Substitutions in a minibinder against a DUF488 domain-containing protein

The target was a DUF488 domain-containing protein from Alphaproteobacteria.

Target sequence: MSAPDLFTIGYQGTTSAHLLAALREAGVAHVLDIRAVPQSRKPGFSKTLLGGSLAEIGIGYTHLRGLGTPKPGRDAARSGKAALMHEIFTAHMRTPEAQFDLQQARALTAAAPCCLLCFERDHTQCHREIVAGLLGGTVRHLVAEAA

Starting minibinder, the first template: QEEEEISEEIKKLVYQLQQLQDKIQDAVEKGASPSEMEKLVEAAIKIAEKIIEKAEEERKKSGGKNRRYNNLYRYAKFLKSFYKRFLKRVKRQQ

Backbone model:
Amino acid sequence: MSAPDLFTIGYQGTTSAHLLAALREAGVAHVLDIRAVPQSRKPGFSKTLLGGSLAEIGIGYTHLRGLGTPKPGRDAARSGKAALMHEIFTAHMRTPEAQFDLQQARALTAAAPCCLLCFERDHTQCHREIVAGLLGGTVRHLVAEAA
Amino acid sequence: QEEEEISEEIKKLVYQLQQLQDKIQDAVEKGASPSEMEKLVEAAIKIAEKIIEKAEEERKKSGGKNRRYNNLYRYAKFLKSFYKRFLKRVKRQQ
Repeated sequence: MSAPDLFTIGYQGTTSAHLLAALREAGVAHVLDIRAVPQSRKPGFSKTLLGGSLAEIGIGYTHLRGLGTPKPGRDAARSGKAALMHEIFTAHMRTPEAQFDLQQARALTAAAPCCLLCFERDHTQCHREIVAGLLGGTVRHLVAEAA
Repeated sequence: QEEEEISEEIKKLVYQLQQLQDKIQDAVEKGASPSEMEKLVEAAIKIAEKIIEKAEEERKKSGGKNRRYNNLYRYAKFLKSFYKRFLKRVKRQQ
């Protein structure tokens, strides 16, 4: 079975060590952090710490803030309103910030095995599935071992 | 302690590049002038070039055995190429 064009992963319910292990096992070379707010009270998942841990195992890290869901979309997702979140995120993708980051993501995914990162363990509950669709190609959704 | 770690020099350069990426992202969002955009993008290209140089030095020292430097080299090369193309677009919009 051939490798996918793109991976995705969520860090909900896992540890930094388990997430890093999943990325290494899958052969991920670069993480694309698509969180609008890259801060987390969960140990190891704030932008600076995560980027450092990835660098130590030779995995690149790029925060693509423009591919994050704006606050109204995040509110809709937390309320279980997936269709509304989808509409809001789709409109957001027309902005210059989002288009710039989408272009960067396309260049990186064309050149190396990349993985989209966001919070939700279930990819169907996260905008990462929408971003993966915009990038195109085959996708494998990774699930890190539970904490 | 005995694990092979990325050099502190390269870690600092990676952090500096991340800071510049954030500034470029802010500048795009604000619609910064072409002159302001050029300065930020040129700075990011220079940092990427330093990472490429240092990663090549470390690859030679390890005989290519340290996969971490190979990945960092590829990462920095891709970012340099991306920002060079972006810089050309910024200059043409004048």

All structures and outcomes here were computed, and none was measured in an experiment.

The first mutant put glutamine in place of binder Tyr75 and methionine in place of Phe82. Tyr75 had touched target His30 and hydrogen-bonded to the Tyr61 backbone, while Phe82 had rested on target Phe100, Gln103 and Gln104. Predicted affinity fell sharply relative to the template. No reliable binding arrangement emerged, so the loss could not be traced to either substitution.

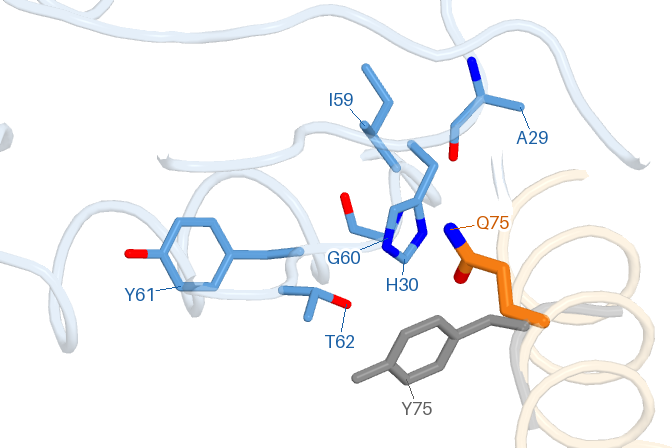
Glutamine in place of Tyr75, overlaid on the earlier pose near target His30 and Tyr61, with the old side chain gray, the new one orange and target residues blue. The close-ups each come from a single predicted structure, whose polar contacts are dashed; the description keeps to bonds found in a majority of the models.

Threonine in place of binder Val28 came with leucine in place of Phe86. Val28 had contacted target Pro96, Glu97 and Phe100, and Phe86 had also met Phe100. If tested, this mutant would be expected to trail the template. Both new residues reached Phe100, but Thr28 lost Pro96 and Glu97, and binder Ile24 left Phe100. A polar hydroxyl and a smaller side chain may have weakened the hydrophobic cover over that ring.

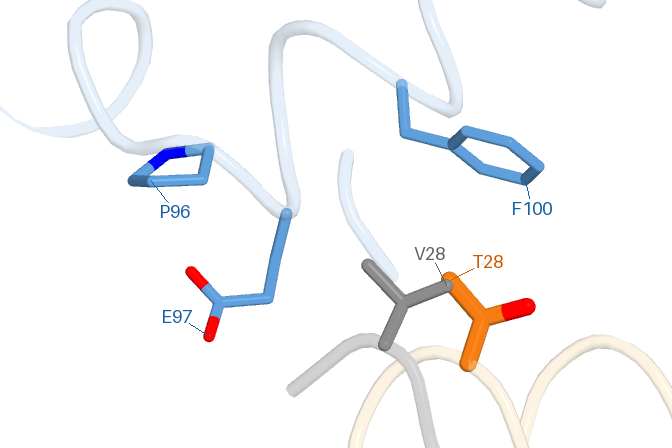
Threonine in place of Val28, with target Pro96, Glu97 and Phe100.

Asparagine went in place of both binder Arg74, which had hydrogen-bonded to the backbone of target Ala111, and Phe82, from the patch around target Phe100. The prediction was a much worse binder, with no dependable pose. Short, polar asparagine plausibly lacked both arginine's reach and phenylalanine's nonpolar surface.

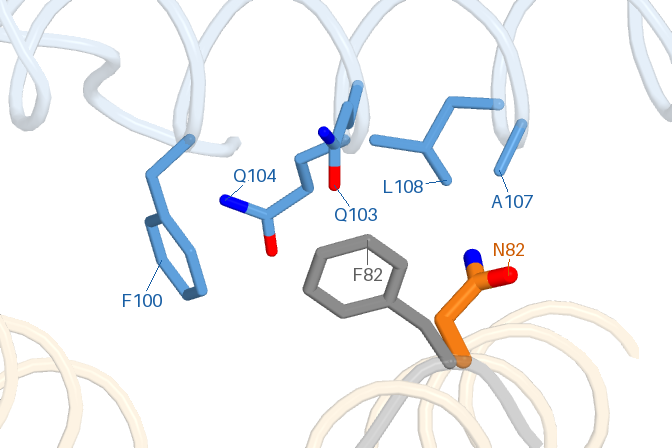
Asparagine in place of Phe82, overlaid on the earlier pose near target Phe100, Gln103 and Gln104.

Another mutant had tyrosine in place of the same binder residues, Arg74 by target Ala111 and Phe82 by target Phe100. Its computed affinity was far below the template's, and its placement was uncertain. Keeping a ring at 82 was not enough; the added hydroxyl, the replacement of Arg74 or both could have been responsible.

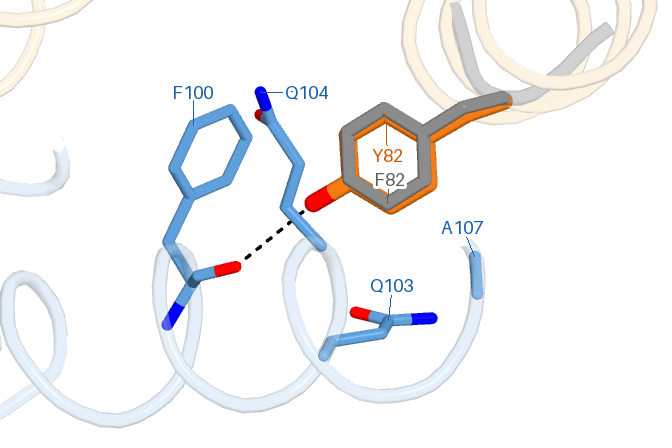
Tyrosine in place of Phe82, with target Phe100, Gln103, Gln104 and Ala107.

Proline in place of binder Glu5 accompanied methionine in place of Gln25. Glu5 had sat near the like charge of target Glu56, while Gln25 had touched target Arg65 and hydrogen-bonded to Asp101. The pair was predicted to come out ahead of the template. Pro5 only grazed Glu56, and Met25 lay against Arg65, Glu97 and Phe100, although binder Phe82 lost target Gln103. Less repulsion and wider nonpolar contact could each have helped. This mutant became the template.

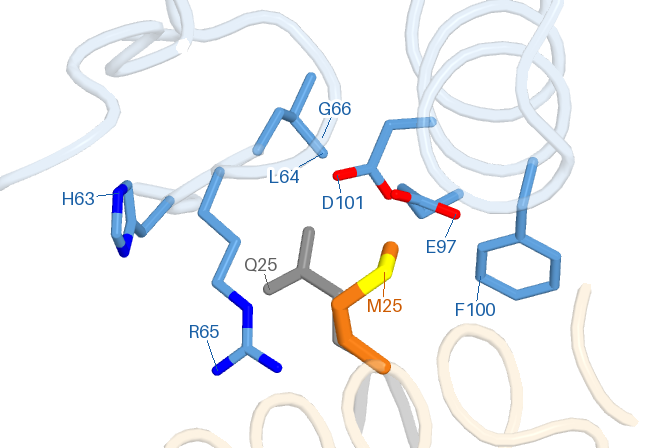
Methionine in place of Gln25, with target Arg65, Glu97, Phe100 and Asp101.

Leucine went in place of binder Ile6, which had brushed target Ala55, and serine in place of Asp26, which had formed a salt bridge with target Arg65. The model indicated essentially no change in binding. Leu6 found no lasting contact, while Ser26 hydrogen-bonded to Arg65, suggesting that a neutral polar partner could serve there. Neither substitution was kept.

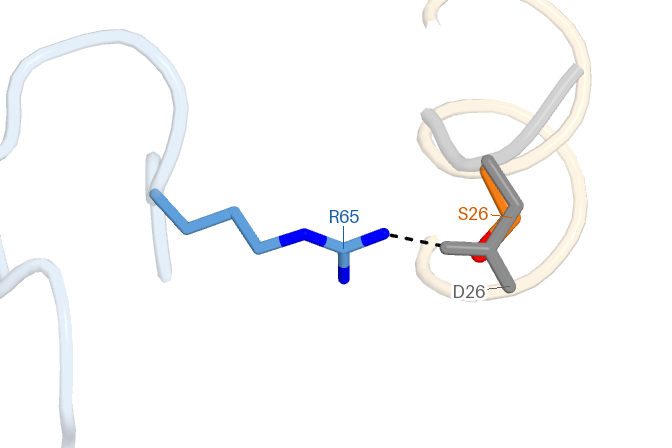
Serine in place of Asp26, with target Arg65.

Isoleucine alone went in place of binder Tyr75, which in this template touched target His30 and Leu108 and hydrogen-bonded to Thr62. Predicted affinity rose greatly. Ile75 kept His30 and Leu108 and added Ala111 and Ala112. Binder Gln21 and Arg74 gained hydrogen bonds to target Gln104 and the Ala111 backbone, while binder Asn71 left target Gly58. A compact, branched side chain apparently fitted this largely nonpolar site better than a long ring, letting the helix settle. Ile75 was carried forward.

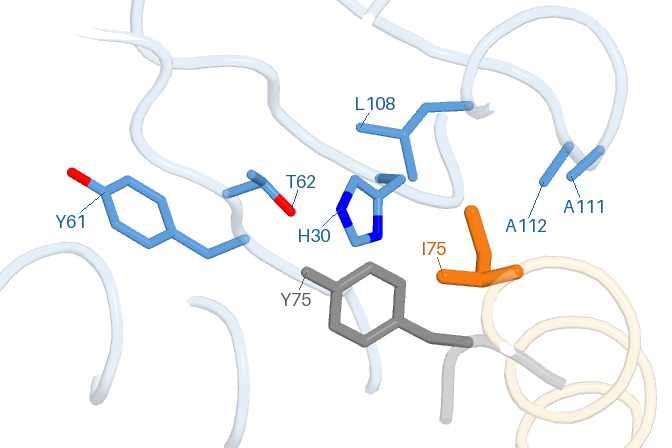
Isoleucine in place of Tyr75, with target His30, Thr62, Leu108, Ala111 and Ala112.

Tryptophan in place of binder Ile75 was combined with tyrosine in place of Leu79. Ile75 had filled the site between target His30 and Ala112, and Leu79 had touched target Gln104 and Leu108. In a test, this mutant would be expected to finish far behind the template. Trp75 hydrogen-bonded to His30 and Tyr79 to target Thr62, but the binder shifted. Position 75 lost Leu108 and both alanines, and binder Val28 lost target Pro96 and Glu97. The rings were probably too bulky together.

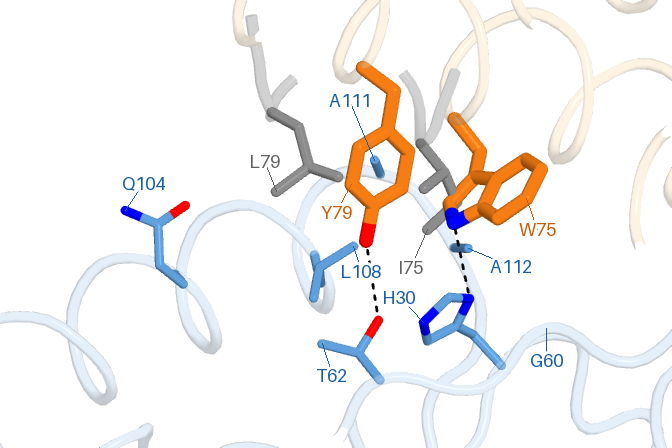
Tryptophan in place of Ile75 and tyrosine in place of Leu79, with target His30, Thr62 and Leu108.

Leucine went in place of binder Phe78, which had covered target Ala107, Ala110 and Ala111, and lysine in place of Phe82, which had touched target Phe100, Gln103, Gln104 and Ala107. The result was a far weaker predicted binder that could not be placed with confidence. A charge on the nonpolar face at 82 was a plausible cause, though Leu78 may have contributed.

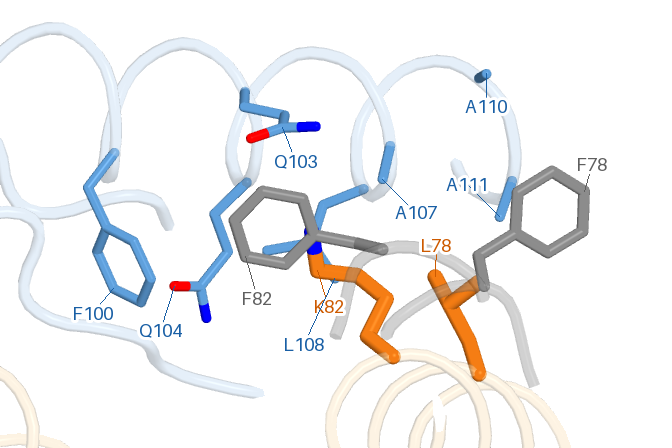
Lysine in place of Phe82 and leucine in place of Phe78, with target Phe100, Ala107 and Ala111.

Phenylalanine in place of binder Ile6 came with isoleucine in place of Val28. Ile6 had no persistent contact, and Val28 had touched target Pro96, Glu97 and Phe100. Modelled affinity increased over the template. Phe6 lay on target Ala55, Gly58 and Ile59 and made a backbone-to-backbone hydrogen bond with Ala55, while Ile28 kept valine's partners. Binder Pro5 and Lys11 also settled against target Glu56 and Ala55, respectively. The loop seemed to have gained an anchor, though a fuller fit at 28 could also have mattered. Both substitutions entered the template.

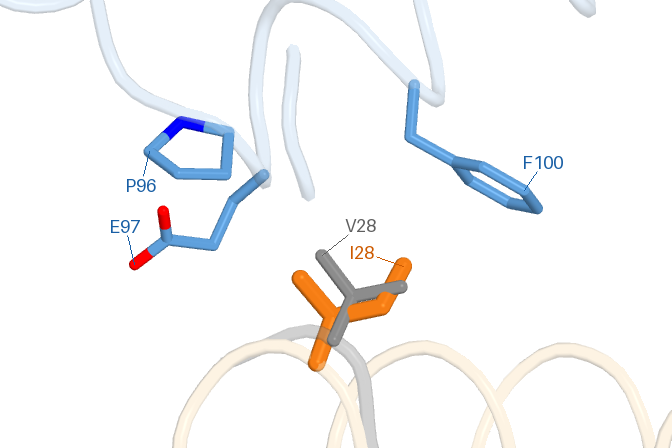
Isoleucine in place of Val28, with target Pro96, Glu97 and Phe100.

Tryptophan went in place of binder Phe78, from the target's alanine patch, and histidine in place of Tyr83, which had hydrogen-bonded to target Gln104. The mutant was predicted to fall behind the template. Trp78 covered the same alanines, but His83 scarcely reached Gln104, and binder Arg74 lost a hydrogen bond to the target Ala110 backbone. The larger ring brought no new partners, and the contacts did not settle which substitution cost more.

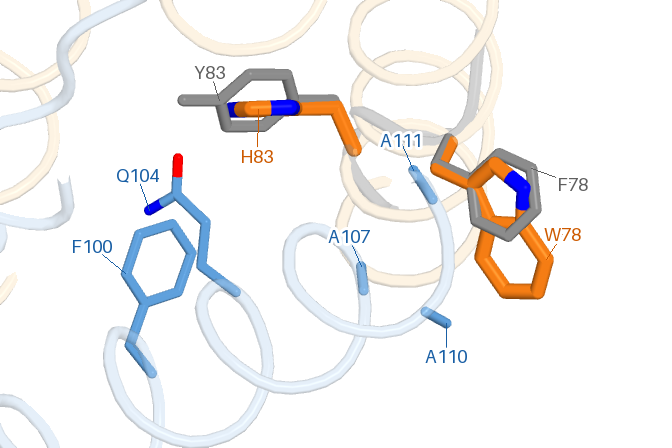
Tryptophan in place of Phe78 and histidine in place of Tyr83, with target Gln104, Ala107, Ala110 and Ala111.

Glutamine went in place of binder Arg67, which had no regular contact with the target. Predicted binding was about unchanged. Gln67 also stayed free, suggesting that this charge mattered little, and the template was retained.

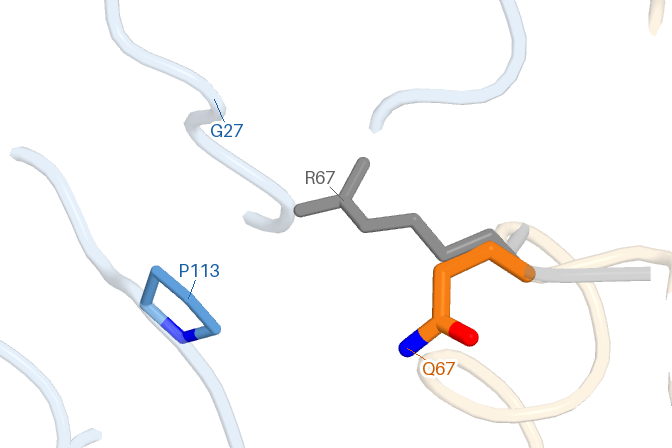
Glutamine in place of Arg67, with target Gly27 and Pro113.

Valine in place of binder Ile75 was paired with lysine in place of Phe82. Ile75 had contacted target His30, Leu108, Ala111 and Ala112, and Phe82 had met target Phe100, Gln103 and Gln104. Computed affinity dropped far below the template's. Val75 no longer reached the alanines, while Lys82 left Phe100 and only skimmed the glutamines. Hydrophobic packing had thinned at both sites, and either loss could have been costly.

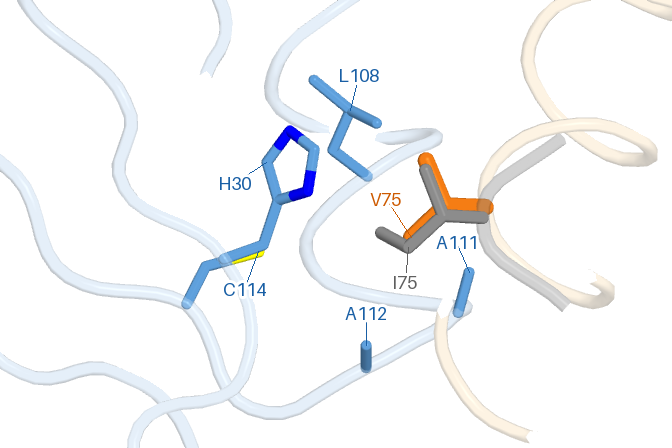
Valine in place of Ile75, with target His30, Leu108, Ala111 and Ala112.

Leucine went in place of binder Phe82 and tyrosine in place of Phe86, both of which had rested on target Phe100. If tested, the mutant would be expected to come out roughly level with the template. Leu82 touched target Gln103, Gln104 and Ala107, while Tyr86 stayed on Phe100. Position 82 thus appeared not to require a ring, at least alongside Tyr86. Neither substitution was adopted.

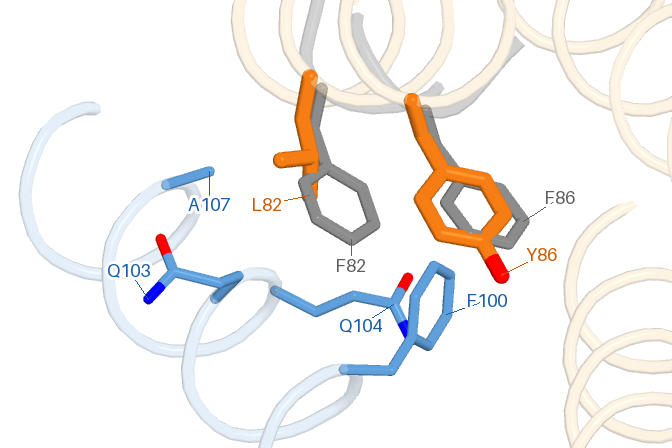
Leucine in place of Phe82 and tyrosine in place of Phe86, with target Phe100, Gln103, Gln104 and Ala107.

Arginine in place of binder Glu3 accompanied isoleucine in place of Phe78. Glu3 had touched target Ile57, and Phe78 had covered target Ala107, Ala110 and Ala111. The prediction showed no real change in binding. Arg3 lay against target Arg24 despite their like charges, and Ile78 exchanged Ala110 for Leu108. The alanine patch seemed to accept a branched hydrophobic residue, although opposing effects could not be excluded. The template stayed.

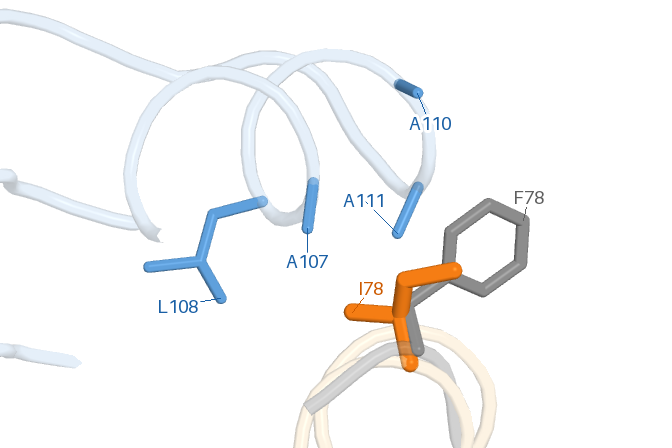
Isoleucine in place of Phe78, with target Ala107, Leu108, Ala110 and Ala111.

Lysine went in place of binder Arg67, which had stood clear of the target. Predicted affinity about matched the template's. Lys67 kept the charge and likewise found no stable partner, so it was not carried forward.

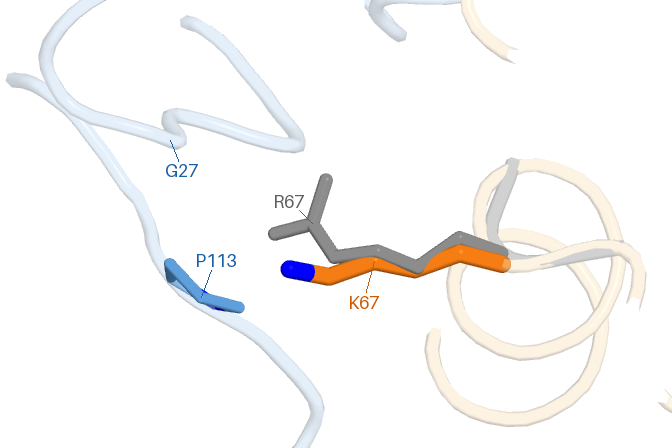
Lysine in place of Arg67, with target Gly27 and Pro113.

Threonine in place of the unengaged binder Arg67 came with glutamine in place of Tyr83, the hydrogen-bond partner of target Gln104. This mutant was expected to run about even with the template. Neither new residue held a contact, so the Tyr83 bond looked dispensable, and its weakening was probably not the whole explanation for the earlier Trp78 and His83 result. The template was unchanged.

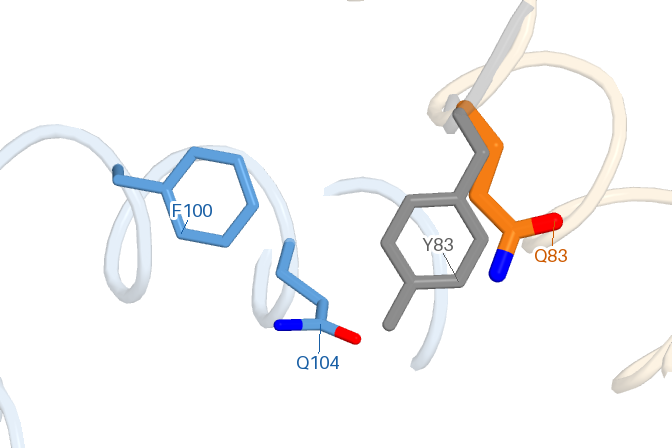
Glutamine in place of Tyr83, with target Phe100 and Gln104.

Tyrosine went in place of binder Phe6, which had lain on target Ala55, Gly58 and Ile59, and tryptophan in place of Ile28, which had touched target Pro96, Glu97 and Phe100. The model gave a much poorer binder. Tyr6 lost its hold on the target, Trp28 kept only Pro96, and binder Ile24 left Phe100. Tryptophan may have been too large to seat, and the hydroxyl may have unsettled the loop, but their effects were not separated.

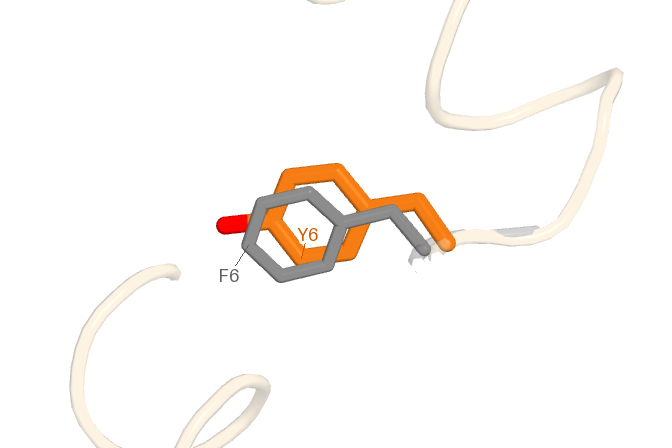
Tyrosine in place of Phe6, with the old binder overlaid on the new pose and no target residue near enough to draw.

The best design overall was the template carrying Pro5, Phe6, Met25, Ile28 and Ile75. It was predicted to bind far better than the start, with a confidently modelled interface.

Final sequence: QEEEPFSEEIKKLVYQLQQLQDKIMDAIEKGASPSEMEKLVEAAIKIAEKIIEKAEEERKKSGGKNRRYNNLYRIAKFLKSFYKRFLKRVKRQQ

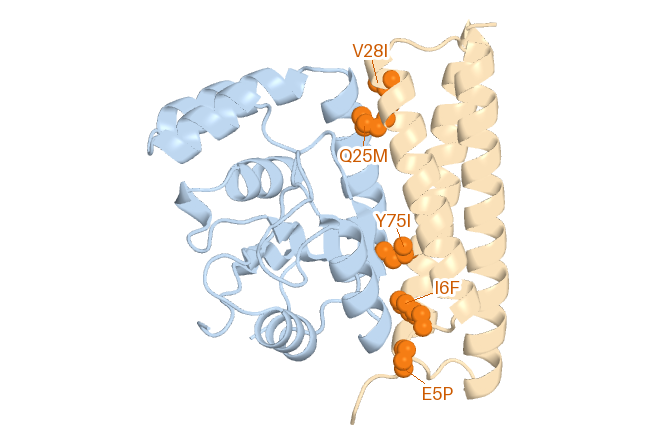
The final complex, with the target pale blue, the binder pale orange and side chains that differ from the start as orange spheres.

The predictions favored hydrophobic side chains of well-matched size. The clearest preference, and the only gain isolated to one substitution, was isoleucine at binder position 75 against target His30, Leu108, Ala111 and Ala112. Along the same helix, phenylalanine or isoleucine suited 78, leucine served at 79, phenylalanine or leucine suited 82, and an aromatic ring at 86 covered target Phe100. On the binder's first helix, Ile24, Met25 and Ile28 lined the region around target Glu97 and Phe100, while Pro5 and Phe6 held the loop near target Ala55 and Glu56.

Binder Asp22, Asp26 and Glu29 complemented target Lys47 and Arg65, and binder Arg74 bonded to the target backbone at Ala110 and Ala111. Positions 67 and 83 appeared tolerant. The predictions argued against polar or charged residues at 28, 75 and 82 and against tryptophan at 28, 75 and 78, although each of those warnings came from a mutant with two substitutions.